Q: The target is the histone-lysine N-methyltransferase PR-Set7 from Holothuria leucospilota: MLTYFCTHFFLHTGYGVYAQKHYFKQEFLLEYPGQLISEKDGEKREKEYPPDKGSFLYFFKDRGKNYCVDATNSKGAGRMVNDSIRPNAVMKIVILDNIPHLCLFALQHISPGEEIRFDYGVPNLPWRKKVSRLFSESS

The starting design is a 72-residue minibinder: MKVKVIRKGGLRFLAIETEEGVAVELNLNDPDIPKARELSDEELVRLFLEAWKKAKDMEEAIELFKKAVMSQ

Predicted starting complex, target first:
Amino acid sequence: MLTYFCTHFFLHTGYGVYAQKHYFKQEFLLEYPGQLISEKDGEKREKEYPPDKGSFLYFFKDRGKNYCVDATNSKGAGRMVNDSIRPNAVMKIVILDNIPHLCLFALQHISPGEEIRFDYGVPNLPWRKKVSRLFSESS
Amino acid sequence: MKVKVIRKGGLRFLAIETEEGVAVELNLNDPDIPKARELSDEELVRLFLEAWKKAKDMEEAIELFKKAVMSQ
């Protein structure tokens, strides 16, 4: 499965998404909410979204086809989940009525008050290596 | 949606409990909103709820909230 997260801005807004109850390993947490579109339409939107505003595009492959979920204008909390190289959640594809949905599941037990994080799959993210992100992402 | 102020390790956070069963937590000790230290829990909740009524999404609500805090 090829997946990656694409955004035009740093995710350093001073907020995070936190568990309100105990979750067990493999338990569903929340959906990454957005519009399912083709990879090509997602790439077009990526180029068209303002570079100084957030865009939340998640590219993935499912059953041999390439898709994007565009959460940029979503109201759901799932797009607000922060990145980590040591995540406690993982993004999985869940098929509902033959439509792929992106859903976060617990990798381990998560206690109330713990921040939920997943690995965005993007190398050199600024909040992981602040200086390298600024110089390695030219467009 | 329920909004409250919580405390973790002596720091204040605005906790916004969503219908998805999680909370979005905003750090109220953020140096970009120093006036938040001067406001009561109840005032902070009120300012957020007012921002939420105007906003198209949570991110906009947080931005409007921060502006409202700094206008106090």
């Amino acid at each position: 499965m090829l997946t990656y997260f694409c955004t035009h801005f740093f995710l350093h807004t001073g907020y995070g998404v936190y568990a309100q109850k105990h979750y067990f390993k493999q338990e569903f947490l929340l959906e990454y909410p957005g519009q399912l579109i083709s990879e090509k339409d997602g790439e077009k939107r990526e180029k068209e979204y303002p570079p100084d505003k957030g865009s939340f595009l998640y590219f993935f492959k499912d059953r041999g086809k390439n898709y994007c979920v565009d959460a940029t204008n979503s109201k759901g909390a799932g797009r607000m989940v922060n990145d980590s190289i040591r995540p406690n959640a993982v993004m999985k594809i869940v098929i509902l009525d033959n439509i792929p949905h992106l859903c976060l599941f617990a990798l381990q037990h998560i206690s109330p008050g713990e921040e939920i994080r997943f690995d965005y799959g993007v190398p050199n993210l600024p909040w992981r290596k602040k200086v390298s992100r600024l110089f390695s992402e030219s467009s | 949606m329920k909004v409250k102020v919580i405390r973790k390790g002596g720091l204040r956070f605005l906790a916004i409990e969503t219908e998805e069963g999680v909370a979005v937590e905003l750090n109220l000790n953020d140096p970009d909103i120093p006036k938040a230290r001067e406001l009561s829990d109840e005032e902070l909740v009120r300012l957020f709820l007012e921002a939420w009524k105007k906003a198209k999404d949570m991110e906009e609500a947080i931005e409007l909230f921060k502006k409202a805090v700094m206008s106090q």

How does it sit?

A: Every structure and binding outcome here is computed, not measured. The binder's third strand pairs with the target: binder Ala23, Glu25 and Asn27 make backbone hydrogen bonds with target Tyr18, Gly16 and Gly14. Binder Val24 and the third helix rest against target Tyr15 and Met80, while binder Asp57 and Glu59 form salt bridges with target Arg79. This is our first reference.

Q: Does V24A+E59F affect binding?

A: It seems to: predicted binding weakens sharply, leaving no reliable pose. Trimming Val24 probably loosens packing against target Tyr15 and Met80, and phenylalanine cannot keep Glu59's salt bridge.

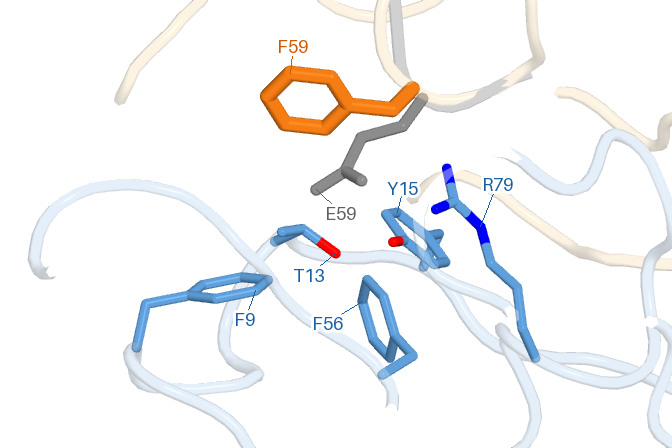
E59F overlaid on the earlier pose near target Tyr15, Phe56 and Arg79, with the old side chain gray, the new orange and target residues blue. Throughout, dashed lines are the polar contacts of just the one model drawn; only those that persist from model to model count as bonds in the text.

Q: Can E17Q+V24T out-bind the reference?

A: No, it is predicted to fall far short and cannot be placed confidently. Threonine may bring unwelcome polarity beside target Tyr15 and Met80, though changing binder Glu17, which touches target Gln20, could contribute.

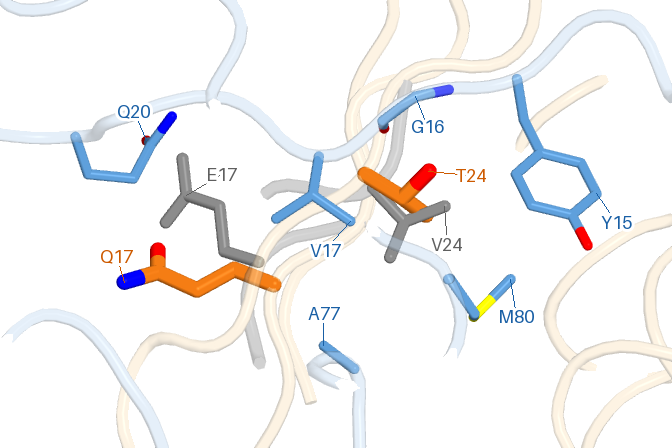
E17Q+V24T overlaid on the earlier pose near target Tyr15, Gln20 and Met80.

Q: Does D57N damage the interface?

A: No, it is predicted to benefit binding and becomes the reference. Asn57 trades the salt bridge for a hydrogen bond to target Thr72's backbone and packing against target Asn73 and Arg79. Binder Ala55's backbone also gains a bond to target Lys75, suggesting the neutral amide seats this loop better.

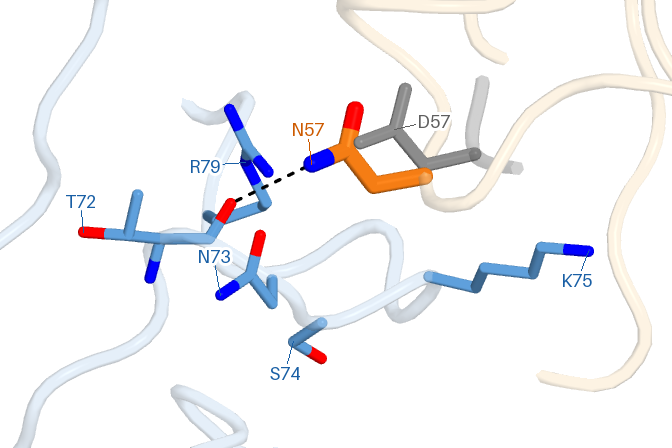
D57N beside target Thr72, Asn73 and Arg79.

Q: Is E20D+E25S+E59D worth it?

A: Probably not; binding is predicted to fall. Ser25 keeps the strand pairing, and Asp59 keeps its salt bridge while exchanging contact with target Phe56 for a hydrogen bond to target Tyr15. The shorter Asp20 loses a bond to target Ala77's backbone, one possible cost.

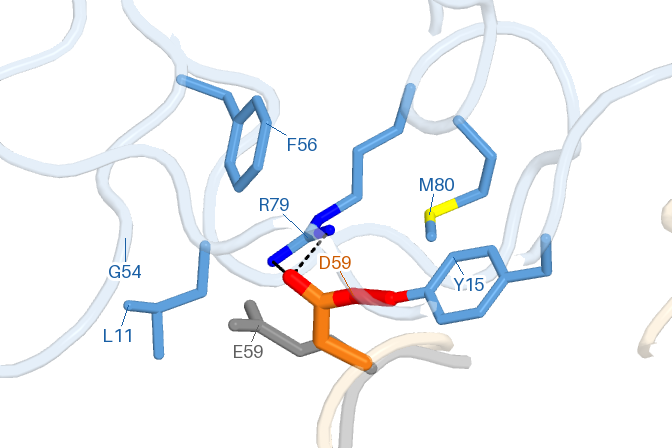
E59D beside target Tyr15, Phe56 and Arg79.

Q: Does W52F+E59L enhance binding?

A: Yes, it enhances predicted binding, and both mutations carry forward. Leu59 gives up the salt bridge and nestles among target Tyr15, Phe56 and Met80, a patch suited to a hydrophobic side chain. Phe52 still touches target Lys75 and adds a backbone hydrogen bond to it. Either mutation could drive the gain.

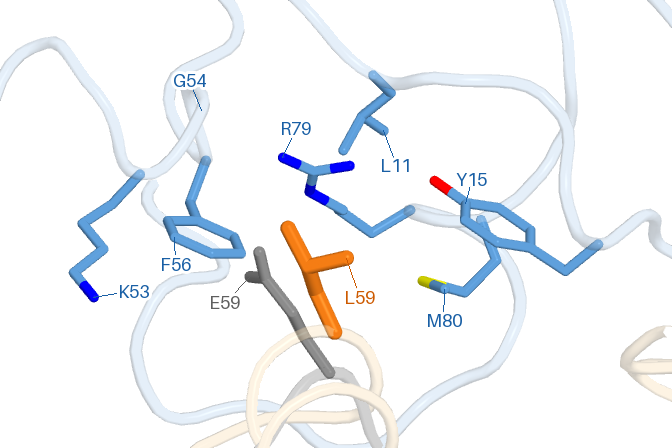
E59L among target Tyr15, Phe56 and Met80.

Q: Is F52W+A55T an upgrade?

A: No, it's a predicted downgrade. Both positions lose their backbone bonds to target Lys75, perhaps because the bulkier side chains shift this segment.

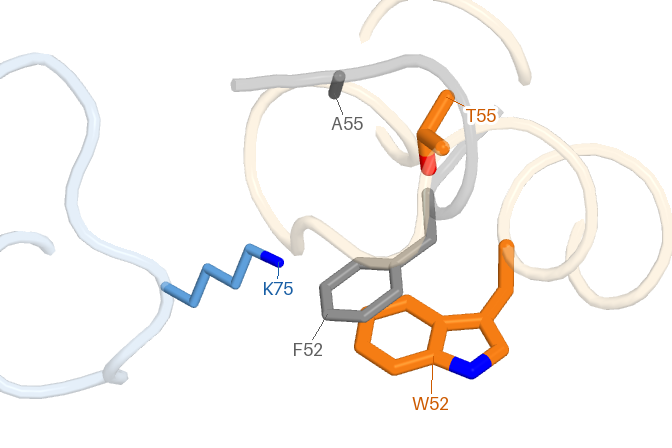
F52W+A55T near target Lys75.

Q: Tell me whether V24I+F52V affects binding.

A: It seems to: modelled binding weakens. Ile24 touches target Ala77 and Met80 as valine does, but binder Val52 and Ala55 both let go of target Lys75, the likelier cost.

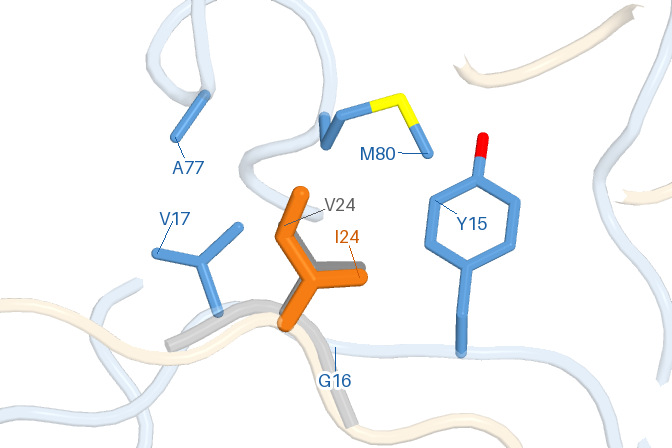
V24I beside target Ala77 and Met80.

Q: Can L59M out-bind the reference?

A: No, it is expected to fall short. Methionine retains target Tyr15 and Met80 but touches target Arg79 instead of Phe56. Branched leucine apparently fits the patch better.

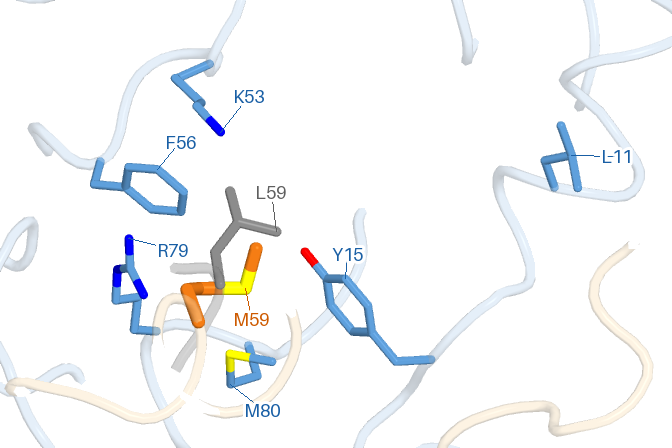
L59M among target Tyr15, Phe56, Arg79 and Met80.

Q: Would E25P damage the interface?

A: Yes, predicted binding suffers badly, and no convincing pose emerges. Proline has no backbone amide hydrogen and distorts strands, so it probably disrupts pairing with target Gly16.

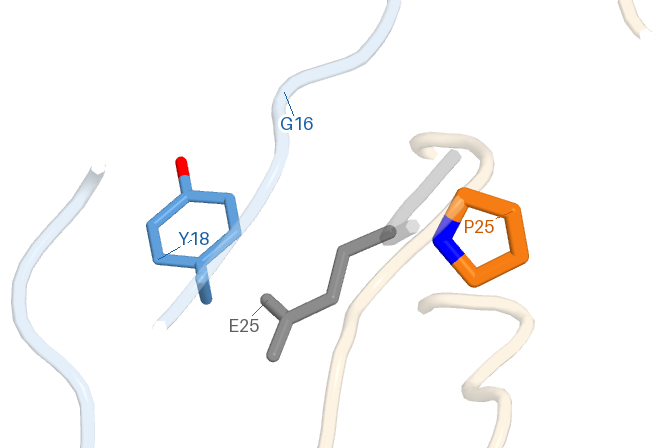
E25P overlaid on the earlier pose near target Gly16 and Tyr18.

Q: I'm thinking about E25F+I62E. Worth it?

A: Probably not; a large drop is predicted. Phe25 keeps the pairing and Glu62 still touches target Tyr15, so their contacts explain little. A charge against that ring may be costly, and binder Glu20 loses its bond to target Ala77.

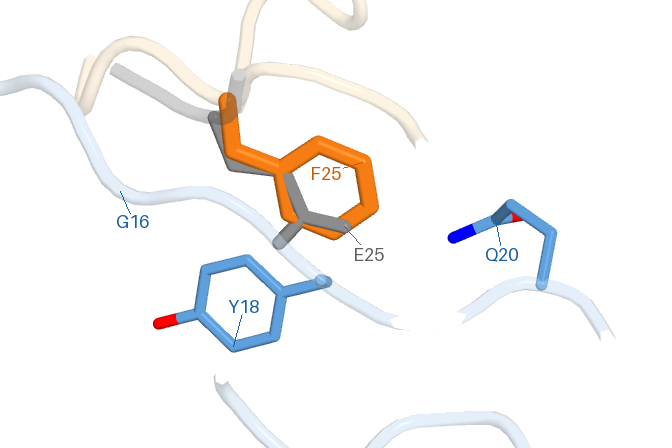
E25F beside target Gly16 and Tyr18.

Q: Does E25Q+L26A+I62Y enhance binding?

A: No, it greatly reduces predicted binding, and the pose becomes uncertain. Tyrosine may crowd target Tyr15 where Ile62 fits. Binder Leu26 only grazes the target, but could support the binder's own fold.

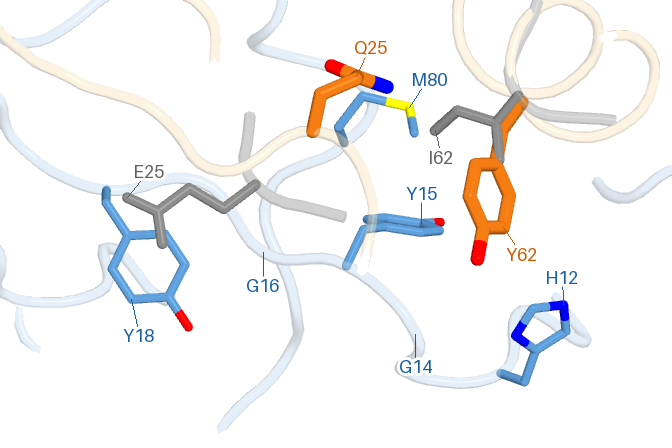
E25Q+I62Y overlaid on the earlier pose near target Tyr15, Gly16 and Tyr18.

Q: Is V22H+A23I an upgrade?

A: No, it's a steep predicted downgrade. Ile23 preserves the pairing, and His22 reaches beyond target Val17 to target Tyr23, Leu29, Leu30 and Ile116. Yet binder Phe52 loses target Lys75, and binder Val24 loses target Ala77. A polar ring in that hydrophobic pocket may unseat the binder.

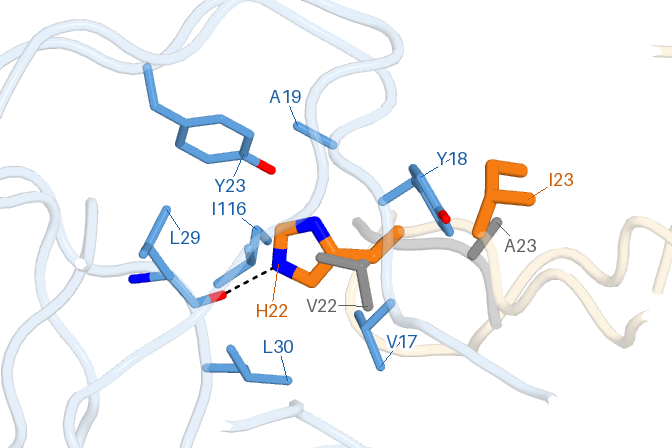
V22H+A23I near target Val17, Tyr18, Tyr23 and Leu30.

Q: Does G21V affect binding?

A: It seems to: computed binding weakens greatly. Val21 keeps its backbone bond with target Gln20 and adds contacts with target Lys21 and Tyr23, but binder Phe52 and Val24 lose the same partners as in the previous variant. The loop may need glycine's flexibility.

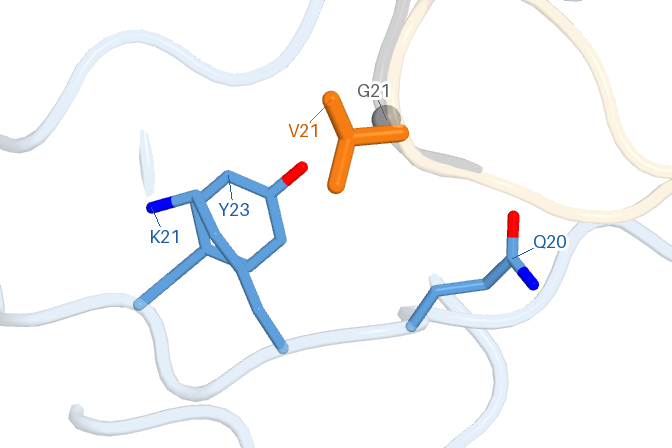
G21V beside target Gln20, Lys21 and Tyr23.

Q: Can E20Y+A23I+F52H out-bind the reference?

A: No, it falls short in the prediction. Ile23 stays paired, but Tyr20 trades the bond to target Ala77 for contact with target Lys21, and His52 releases target Lys75. Either loss could matter.

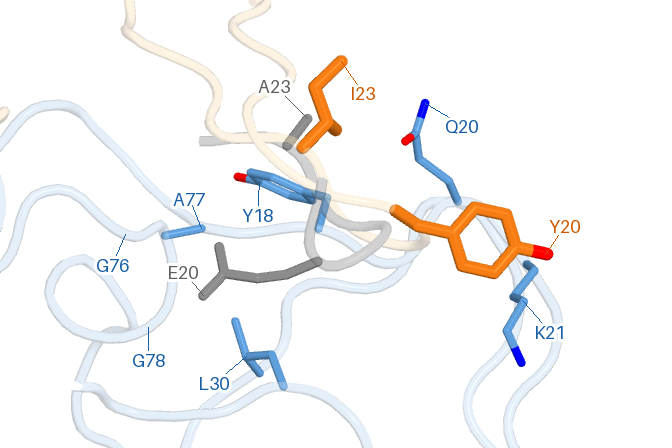
E20Y+A23I near target Tyr18, Lys21 and Ala77.

Q: Does V22S+F52Y damage the interface?

A: Yes, binding is expected to suffer heavily. Tyr52 keeps hold of target Lys75, whereas Ser22 only brushes target Val17 and its neighbors. A small polar residue plausibly leaves that pocket underfilled.

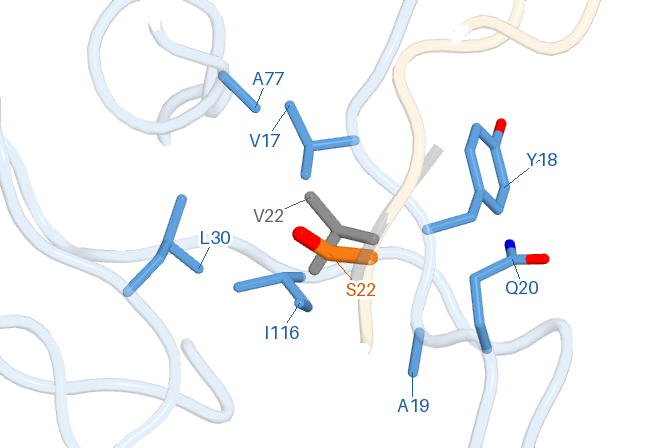
V22S near target Val17, Leu30 and Ile116.

Q: Is G10D+V22I+M58F worth it?

A: Probably, yes. A gain is predicted, making this the reference. Ile22 contacts target Tyr23 instead of Val17. Phe58 keeps target Met80, adding packing against target Lys75 and a backbone bond with target Ser74. Both larger hydrophobic residues may fill space better. Asp10 makes no lasting contact, but the three effects aren't separated.

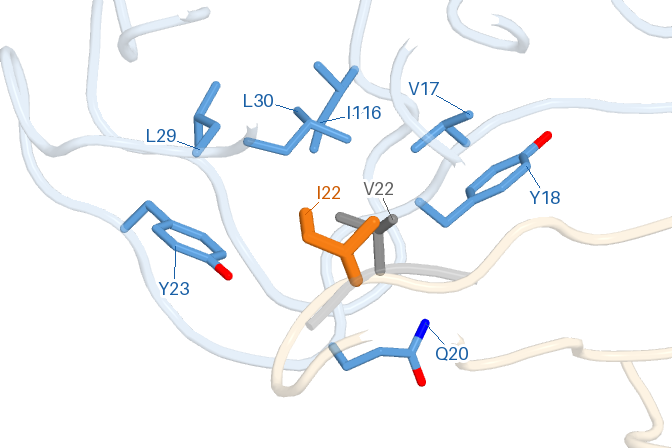
V22I among target Val17, Tyr23 and Leu30.

Q: Does E25M+F58L enhance binding?

A: No, predicted binding is essentially unaltered, so the reference stays. Met25 preserves the pairing. Leu58 loses the bond with target Ser74 but touches target Ala77 as well as Lys75 and Met80, perhaps compensating.

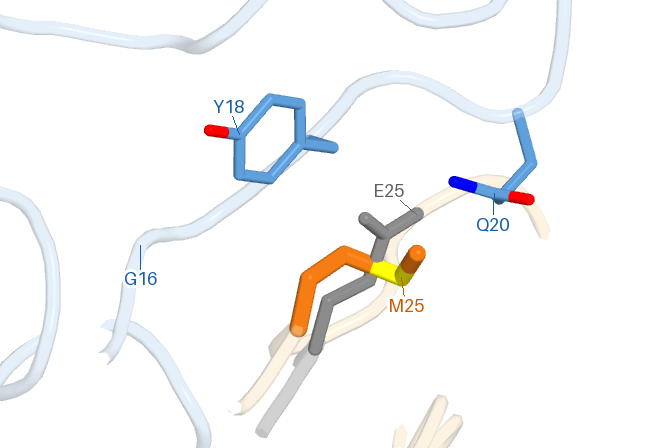
E25M beside target Gly16 and Tyr18.

Q: Is I22V+E25Q+F58M an upgrade?

A: No, it's a modelled downgrade. Gln25 keeps glutamate's contacts, while Val22 retreats from target Tyr23 to Val17, and Met58 gives up target Ser74 and Lys75.

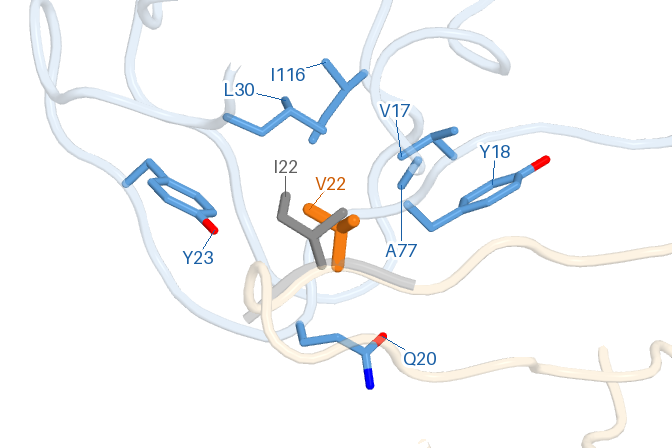
I22V near target Val17 and Tyr23.

Q: Tell me whether E25Q alone affects binding.

A: It doesn't appear to: predicted binding holds, as do the contacts with target Gly16 and Tyr18. The charge seems dispensable, which points to I22V, F58M or both for the previous decline.

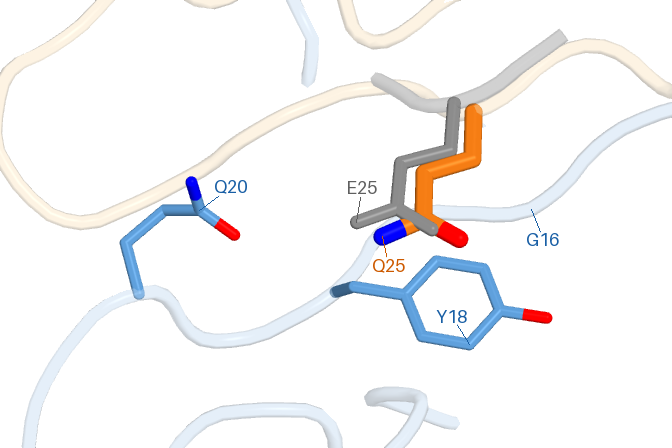
E25Q beside target Gly16 and Tyr18.

Q: Which design is best overall?

A: The one carrying G10D+V22I+W52F+D57N+M58F+E59L, predicted to bind far better than the start, with a confidently modelled interface: MKVKVIRKGDLRFLAIETEEGIAVELNLNDPDIPKARELSDEELVRLFLEAFKKAKNFLEAIELFKKAVMSQ

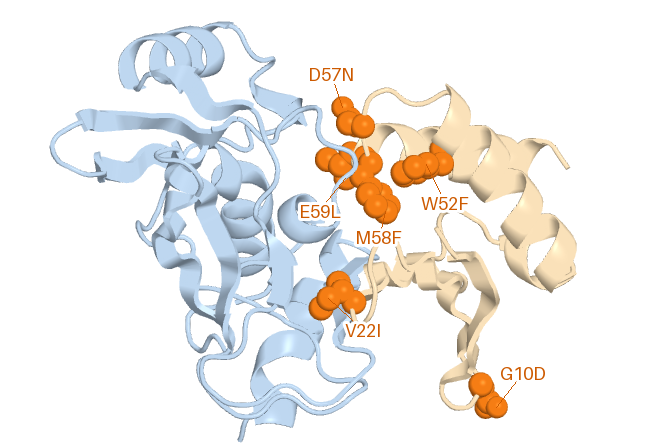
The final complex, with the target pale blue, the binder pale orange and the changed side chains as orange spheres.

Q: What does this target want from a binder?

A: The predictions favor an intact strand pairing through binder Ala23, Glu25 and Asn27, preceded by a flexible Gly21. Position 25 seems to work mainly through its backbone, accepting glutamine or methionine but not proline.

Around that strand they favor well-fitted hydrophobic residues on the binder: Ile22 by target Tyr23, Val24 and either Phe58 or Leu58 by target Met80, Leu59 by target Phe56, and Ile62 by target Tyr15. They also favor a neutral Asn57, with binder Phe52 and Ala55 holding target Lys75. Neither starting salt bridge appears necessary.

They disfavor valine at binder position 21 and methionine at 59. Polar residues at 22, 24 or 62 and replacements for Phe52 also look best avoided, though that evidence comes from combined mutations.